Client: Here are the sequences.

The target, a flowering-plant protein containing an alanyl-tRNA synthetase class IIc N-terminal domain: MKGIEKFKKTAQDVQGKIFRGQDAFILWDTYGFPLDLTQLMAEERGLAVDVEGFNIAMNEARERCHLSTA

The starting nanobody: DVQLVESGGGLVQPGGSLRLSCAYSGSSSRIYFMDWYRQAPGKERELVAGILIATYSGADSTNYADSVKGRFTISRDSAKNTVYLQMNSLKPEDTAVYYCNALARRGRGEYNYWGQGTQVTVSS

What does the site look like?

Consultant: It is mostly helical. The binder's CDR1 lies against the target's W28, D29, M58 and R62. CDR2 runs along target P34, L35 and D36 and reaches F54 and N55, while CDR3 meets target D29, R62, R64 and C65. Numbering is sequential along each chain, with no antibody scheme. All structures and binding outcomes here are computed estimates, and none has been measured.

Client: Every mutation is in the binder, and each round builds on the current lead, initially the starting design. Is L52H deleterious to binding?

Consultant: Yes, it is predicted to be deleterious. Binder L52, in CDR2, rests against target N55 and M58, and the variant cannot be placed reliably. A polar ring probably suits the greasy methionine less well than leucine does.

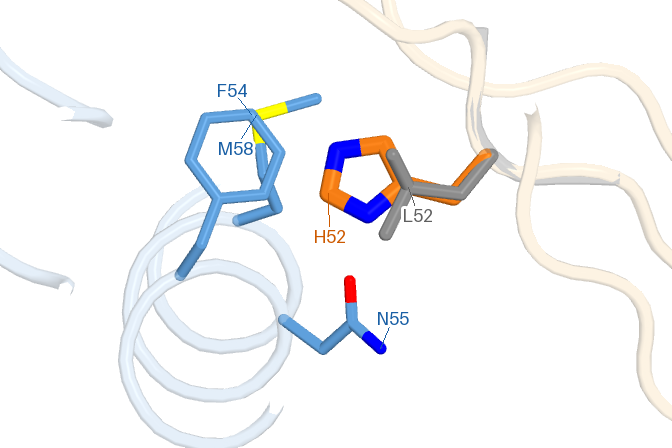
L52H laid onto the earlier pose near target F54, N55 and M58, with the old side chain gray, the new one orange and target residues blue. Each close-up shows one of several predicted models, with close polar atoms joined by dashes; the text follows the consensus of the predictions, so the two can differ.

Client: What do I53F and T55N together do to affinity?

Consultant: They reduce predicted affinity sharply. In CDR2, the backbone of I53 hydrogen-bonds to target W28, and T55 sits against target D36. No dependable pose emerges for the variant, so I cannot apportion the blame.

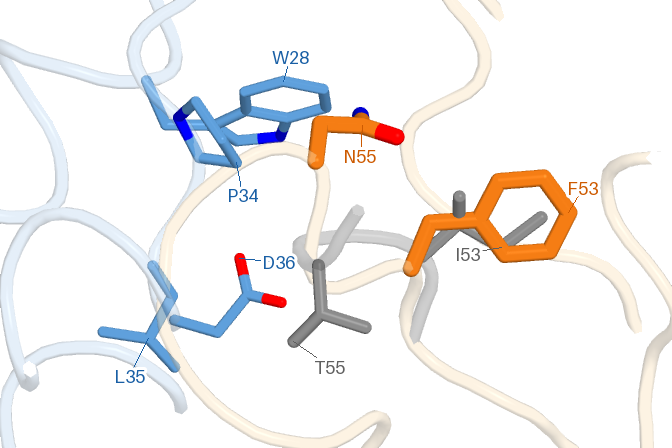
I53F and T55N laid onto the earlier pose near target W28, P34, L35 and D36.

Client: Does the Y56F, S57Y variant lose affinity?

Consultant: No, it gains predicted affinity and becomes the current lead. At CDR2 position 56, phenylalanine keeps tyrosine's contact with target P34 and its backbone hydrogen bond to target D36, so the hydroxyl looks dispensable. Y57 loses serine's side-chain bond to D36 but keeps the backbone one, and binder G58 adds its own. The loop may hold that aspartate better through its main chain, though neither mutation can be credited separately.

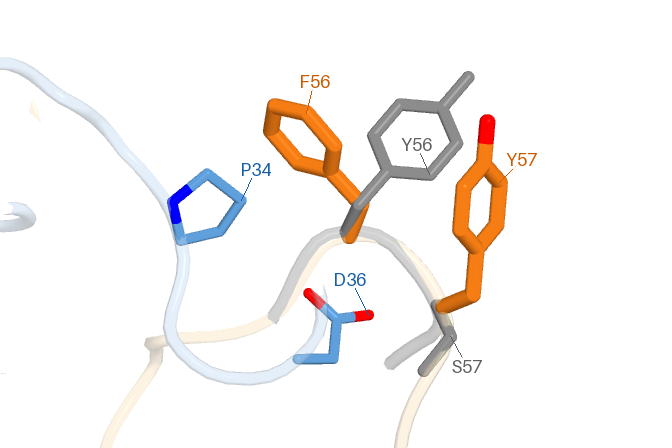
Y56F and S57Y beside target P34 and D36.

Client: Is the I53M, E110K variant an improvement over the current lead?

Consultant: No, it is computed to be on par, so the lead stays. M53 only grazes target W28 and M58, without the earlier backbone bond. In CDR3, E110 forms a salt bridge with target R64, whereas K110 pairs with target D29. With opposite charges within reach, one bridge may simply replace the other.

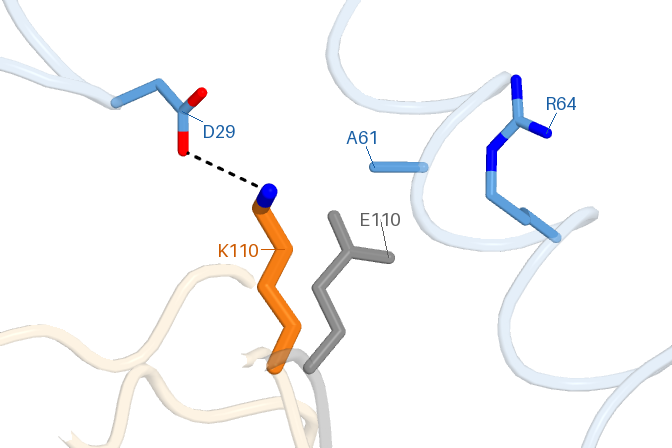
E110K with target D29, A61 and R64.

Client: So if I introduce R30V and T55Y, does binding go down?

Consultant: Yes, predicted binding drops steeply. R30, in CDR1, lies against target W28 and hydrogen-bonds to the backbone of target D29. Valine has neither that reach nor a donor on its side chain, and tyrosine may crowd T55's place beside target D36. Without a trustworthy pose, both remain guesses.

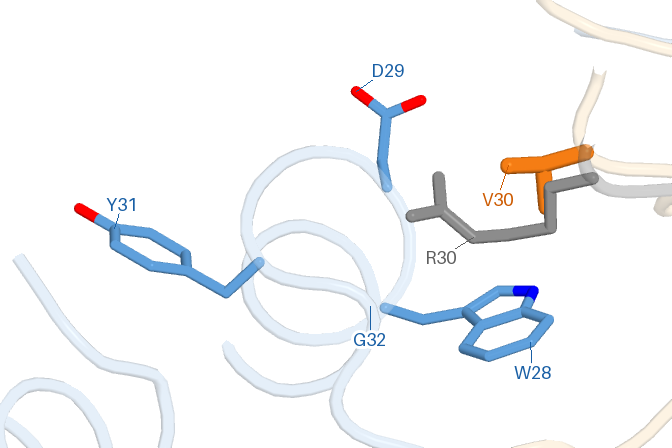
R30V laid onto the earlier pose near target W28, D29, Y31 and G32.

Client: Do F33D and A54Y improve binding?

Consultant: No, they make predicted binding much worse. Binder F33, in CDR1, leans on target R62. Binder A54, in CDR2, touches target F54 and pairs backbone to backbone with target L35. The variant finds no convincing pose. Aspartate might suit an arginine, but it removes a broad ring, and tyrosine may not fit where the backbones meet.

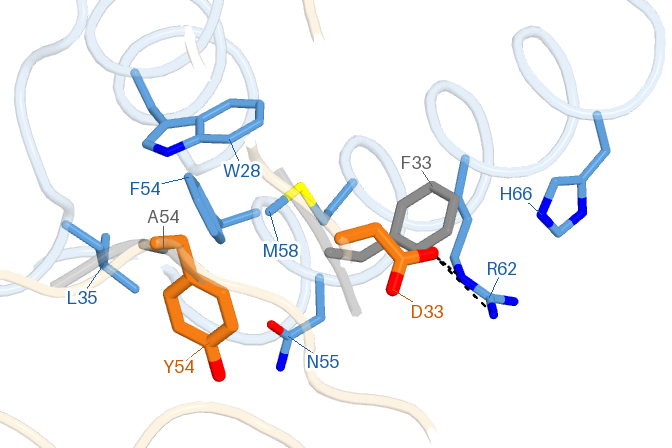
F33D and A54Y with target W28, L35, F54, M58 and R62.

Client: Is I53V with E110Y deleterious?

Consultant: No, the pair is predicted to be advantageous, and both mutations enter the current lead. V53 only brushes target W28 and M58 here, without isoleucine's backbone bond. Y110 gives up the salt bridge to target R64, but hydrogen-bonds to target D29 and covers A61 and C65. Binder F33 also regains contact with target M58 and N59. Ring packing may be worth more than the charge pair, although valine could contribute too.

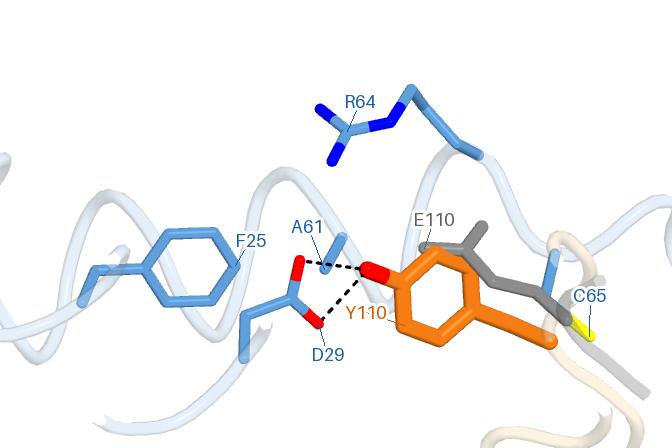
E110Y with target F25, D29, A61, R64 and C65.

Client: Please excuse the basic question, but what does T55L alone do to affinity?

Consultant: It greatly reduces computed affinity. Leucine keeps threonine's contact with target D36 and adds target L35, so the contacts do not explain the loss. Threonine's compact, branched shape may support the loop, which would also fit the poor results of the pairs containing asparagine or tyrosine here.

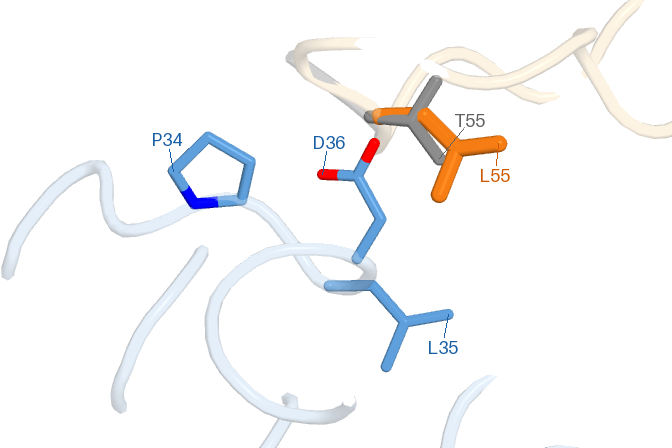
T55L beside target P34, L35 and D36.

Client: Does the L103G variant lose affinity?

Consultant: No, it gains affinity in the prediction and becomes the current lead. L103, in CDR3, lies against target R62 and C65, while glycine hardly reaches C65. Binder Y32 now contacts target A61 and C65, and binder F33 shifts from target M58 and N59 toward C65. Removing the leucine seems to let the CDR1 rings settle against this helix.

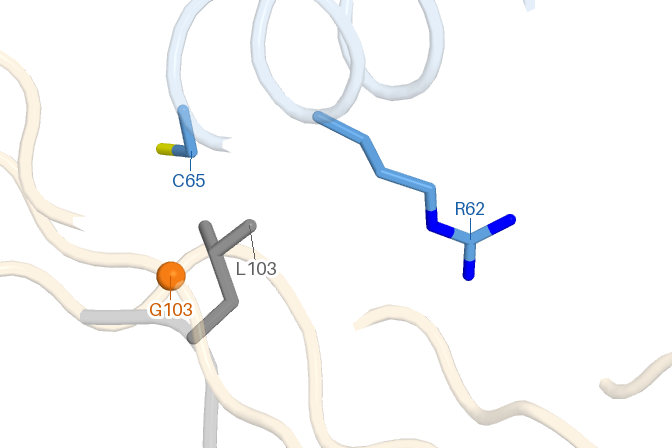
L103G beside target R62 and C65.

Client: Is the R30Y, Y32F variant an improvement over the current lead?

Consultant: No, it is a large predicted step backward. R30 lies along target W28 and bonds to its backbone, but Y30 makes no lasting contact. F32 still touches target A61 and C65 and picks up W28 and R62, yet loses tyrosine's contacts with F25 and M58 and its hydrogen bond to D29. Either CDR1 mutation could be costly, since each removes a hydrogen bond.

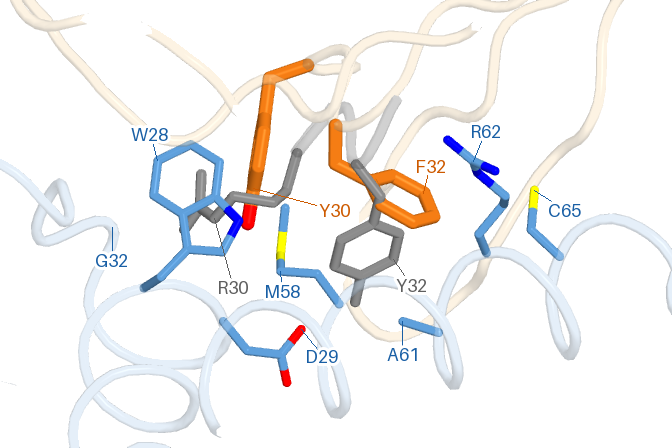
R30Y and Y32F with target W28, D29, M58, A61, R62 and C65.

Client: So if I introduce G50D and Y57T, does binding go down?

Consultant: Yes, modelled binding drops. Binder G50, in CDR2, scarcely meets target R62, whereas aspartate forms a salt bridge with it. T57 keeps the backbone bond to target D36 and adds a side-chain one. However, binder G58 loses its bond to D36, and binder F56 leaves target W28. The new polar contacts apparently do not repay those losses.

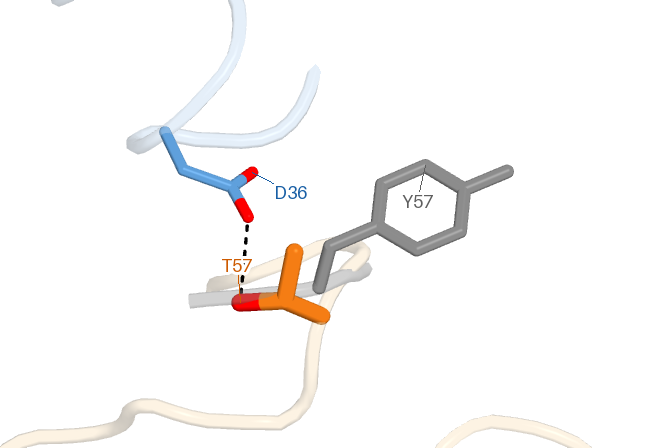
Y57T beside target D36.

Client: Do G50A and N101L improve binding?

Consultant: No, they make predicted binding worse. Alanine, like glycine, is only marginally in touch with target R62. In CDR3, N101 hydrogen-bonds to target H66, which leucine's side chain cannot do, and binder N112 also loses target C65 and H66. That polar loss is a plausible cause, but G50A may share the blame.

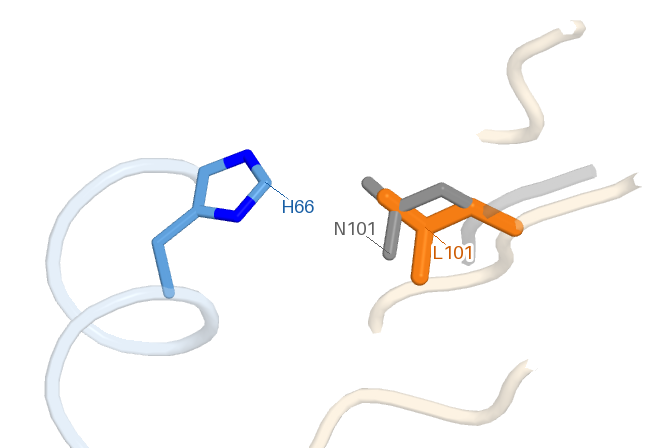
N101L beside target H66.

Client: Is V53L deleterious?

Consultant: Yes, the prediction says so. In the current lead, V53 makes a backbone hydrogen bond to target W28. Leucine keeps it, and binder F56 even gains target L37, so the contacts offer no explanation. The side chain may matter through loop shape.

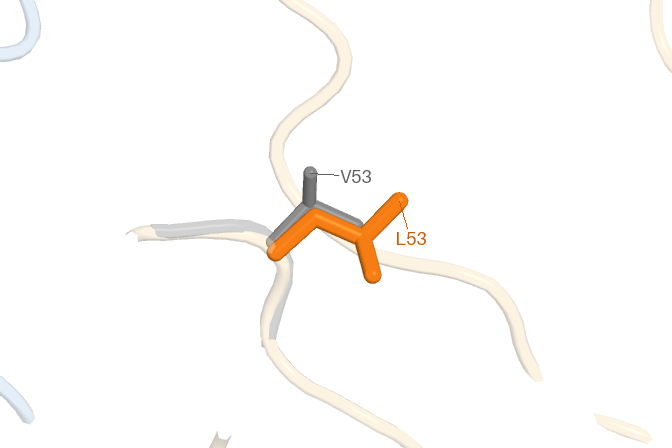
V53L, with no target residue close enough to be drawn.

Client: What does F56V do to affinity?

Consultant: It leaves predicted affinity about the same, and the lead keeps F56. Valine loses the contact with target W28 but retains target P34 and the backbone bond to D36. Tyrosine, phenylalanine and valine all preserve these, suggesting they matter more than a ring does.

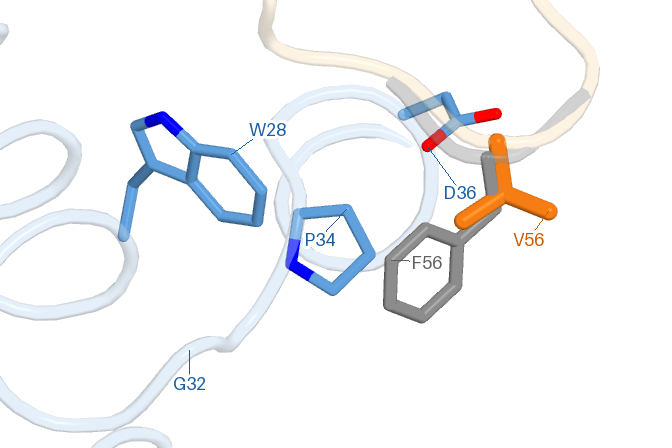
F56V with target W28, G32, P34 and D36.

Client: Does the R105E, Y110L variant lose affinity?

Consultant: Yes, a great deal of predicted affinity is lost. In CDR3, R105 forms a salt bridge with target D29, while Y110 now covers target R64 and C65 and bonds through its backbone to S68. No credible pose remains. Glutamate would likely repel D29, and leucine offers less surface than tyrosine.

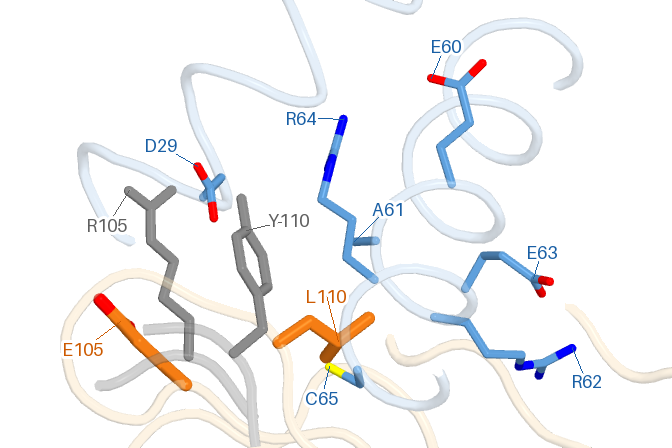
R105E and Y110L laid onto the earlier pose near target D29, A61, R64 and C65.

Client: Is the V53L, Y110L variant an improvement over the current lead?

Consultant: No, it is a major step backward in the prediction. The binder adopts a different pose: L53 has no stable target contact, and L110 leaves target R64 and C65 for target I18 and D50. V53L alone does less harm, so losing the tyrosine probably adds to the damage.

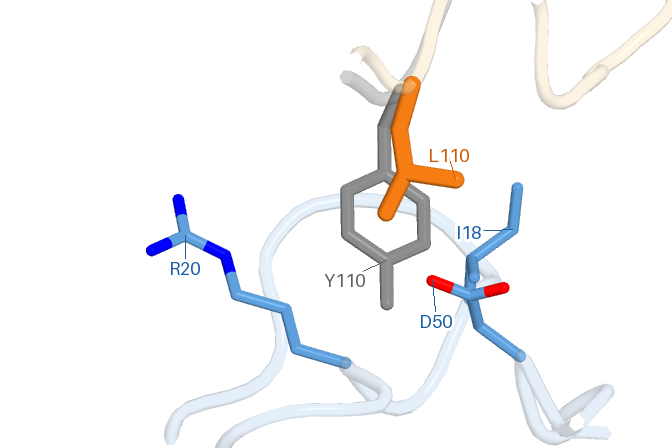
Y110L near target I18, R20 and D50, with the old binder laid onto the new pose.

Client: So if I introduce G103S and R105Q, does binding go down?

Consultant: Yes, computed binding falls heavily, and the pose becomes uncertain. Serine adds a side chain near target C65, where removing one helped, and neutral glutamine cannot keep R105's salt bridge to target D29. Either could be responsible.

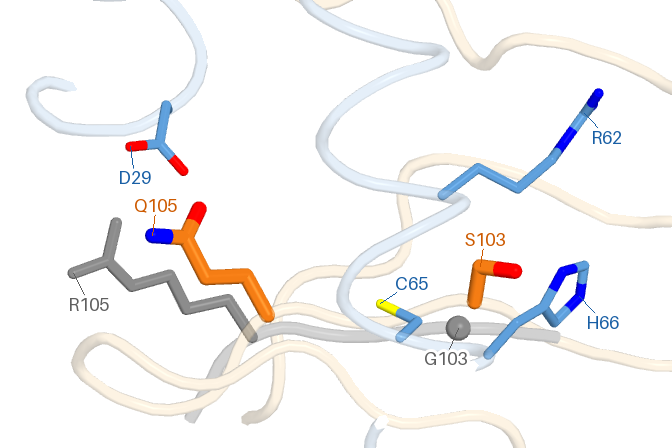
G103S and R105Q laid onto the earlier pose near target D29, R62, C65 and H66.

Client: Do T55A and Y110L improve binding?

Consultant: No, they make predicted binding far worse. A55 still touches target D36. L110 contacts target A61 and C65 but gives up R64 and S68. Binder Y32 loses A61 and C65, and binder V53 loses its bond to target W28. Leucine may displace Y32, though other changes at 55 have also fared badly.

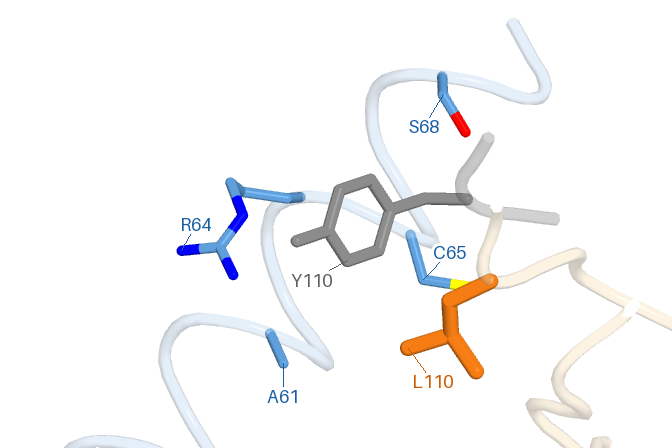
Y110L with target A61, R64, C65 and S68.

Client: Is F33K with L52H deleterious?

Consultant: Yes, severely so in the prediction. Binder F33 spans target R62, C65 and H66, binder L52 meets target N55 and M58, and the variant has no reliable pose. L52H already hurt in the starting design, and lysine probably adds repulsion from R62 while removing the ring.

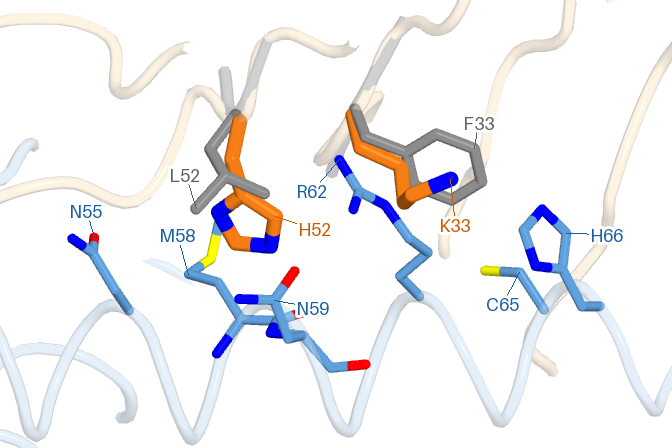
F33K and L52H laid onto the earlier pose near target N55, M58, R62, C65 and H66.

Client: Which design comes out best overall?

Consultant: The lead carrying I53V, Y56F, S57Y, L103G and E110Y. It is predicted to bind far better than the start, with a confidently modelled interface.

Its sequence is: DVQLVESGGGLVQPGGSLRLSCAYSGSSSRIYFMDWYRQAPGKERELVAGILVATFYGADSTNYADSVKGRFTISRDSAKNTVYLQMNSLKPEDTAVYYCNAGARRGRGYYNYWGQGTQVTVSS

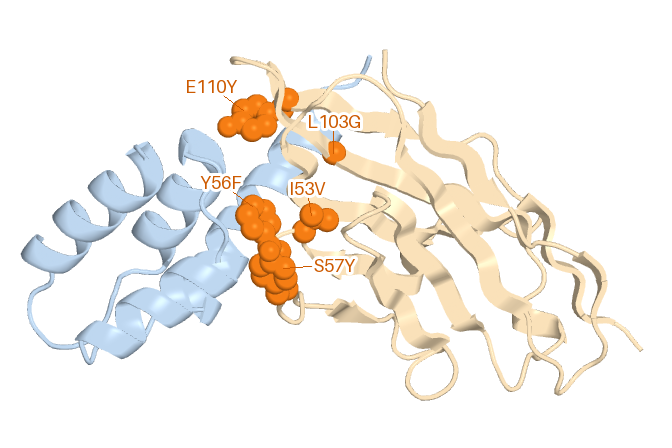
The whole final complex, with the target pale blue, the binder pale orange and side chains that differ from the start as orange spheres.

Client: So what does this target want from a binder?

Consultant: The predictions favor a CDR2 backbone that hydrogen-bonds to target W28, L35 and D36, supported by leucine at binder position 52, valine at 53, alanine at 54 and threonine at 55. Position 56 accepts a ring or a smaller hydrophobic residue against target P34, and the best design follows it with tyrosine.

Along the target helix from M58 to H66, they favor aromatic rings at binder positions 32, 33 and 110, with glycine at 103 leaving room. Around these sit the polar partners: binder R30 with target W28, Y32 and R105 with target D29, D35 with target R62, and N101 with target H66. Many of these preferences rest on paired mutations or modelled contacts alone.

The clearest things to avoid are histidine at 52 and leucine at 53, 55 or 103. Charge at 33, leucine at 110 and replacing either arginine also look unfavorable. An added salt bridge or extra packing does not by itself promise better predicted binding.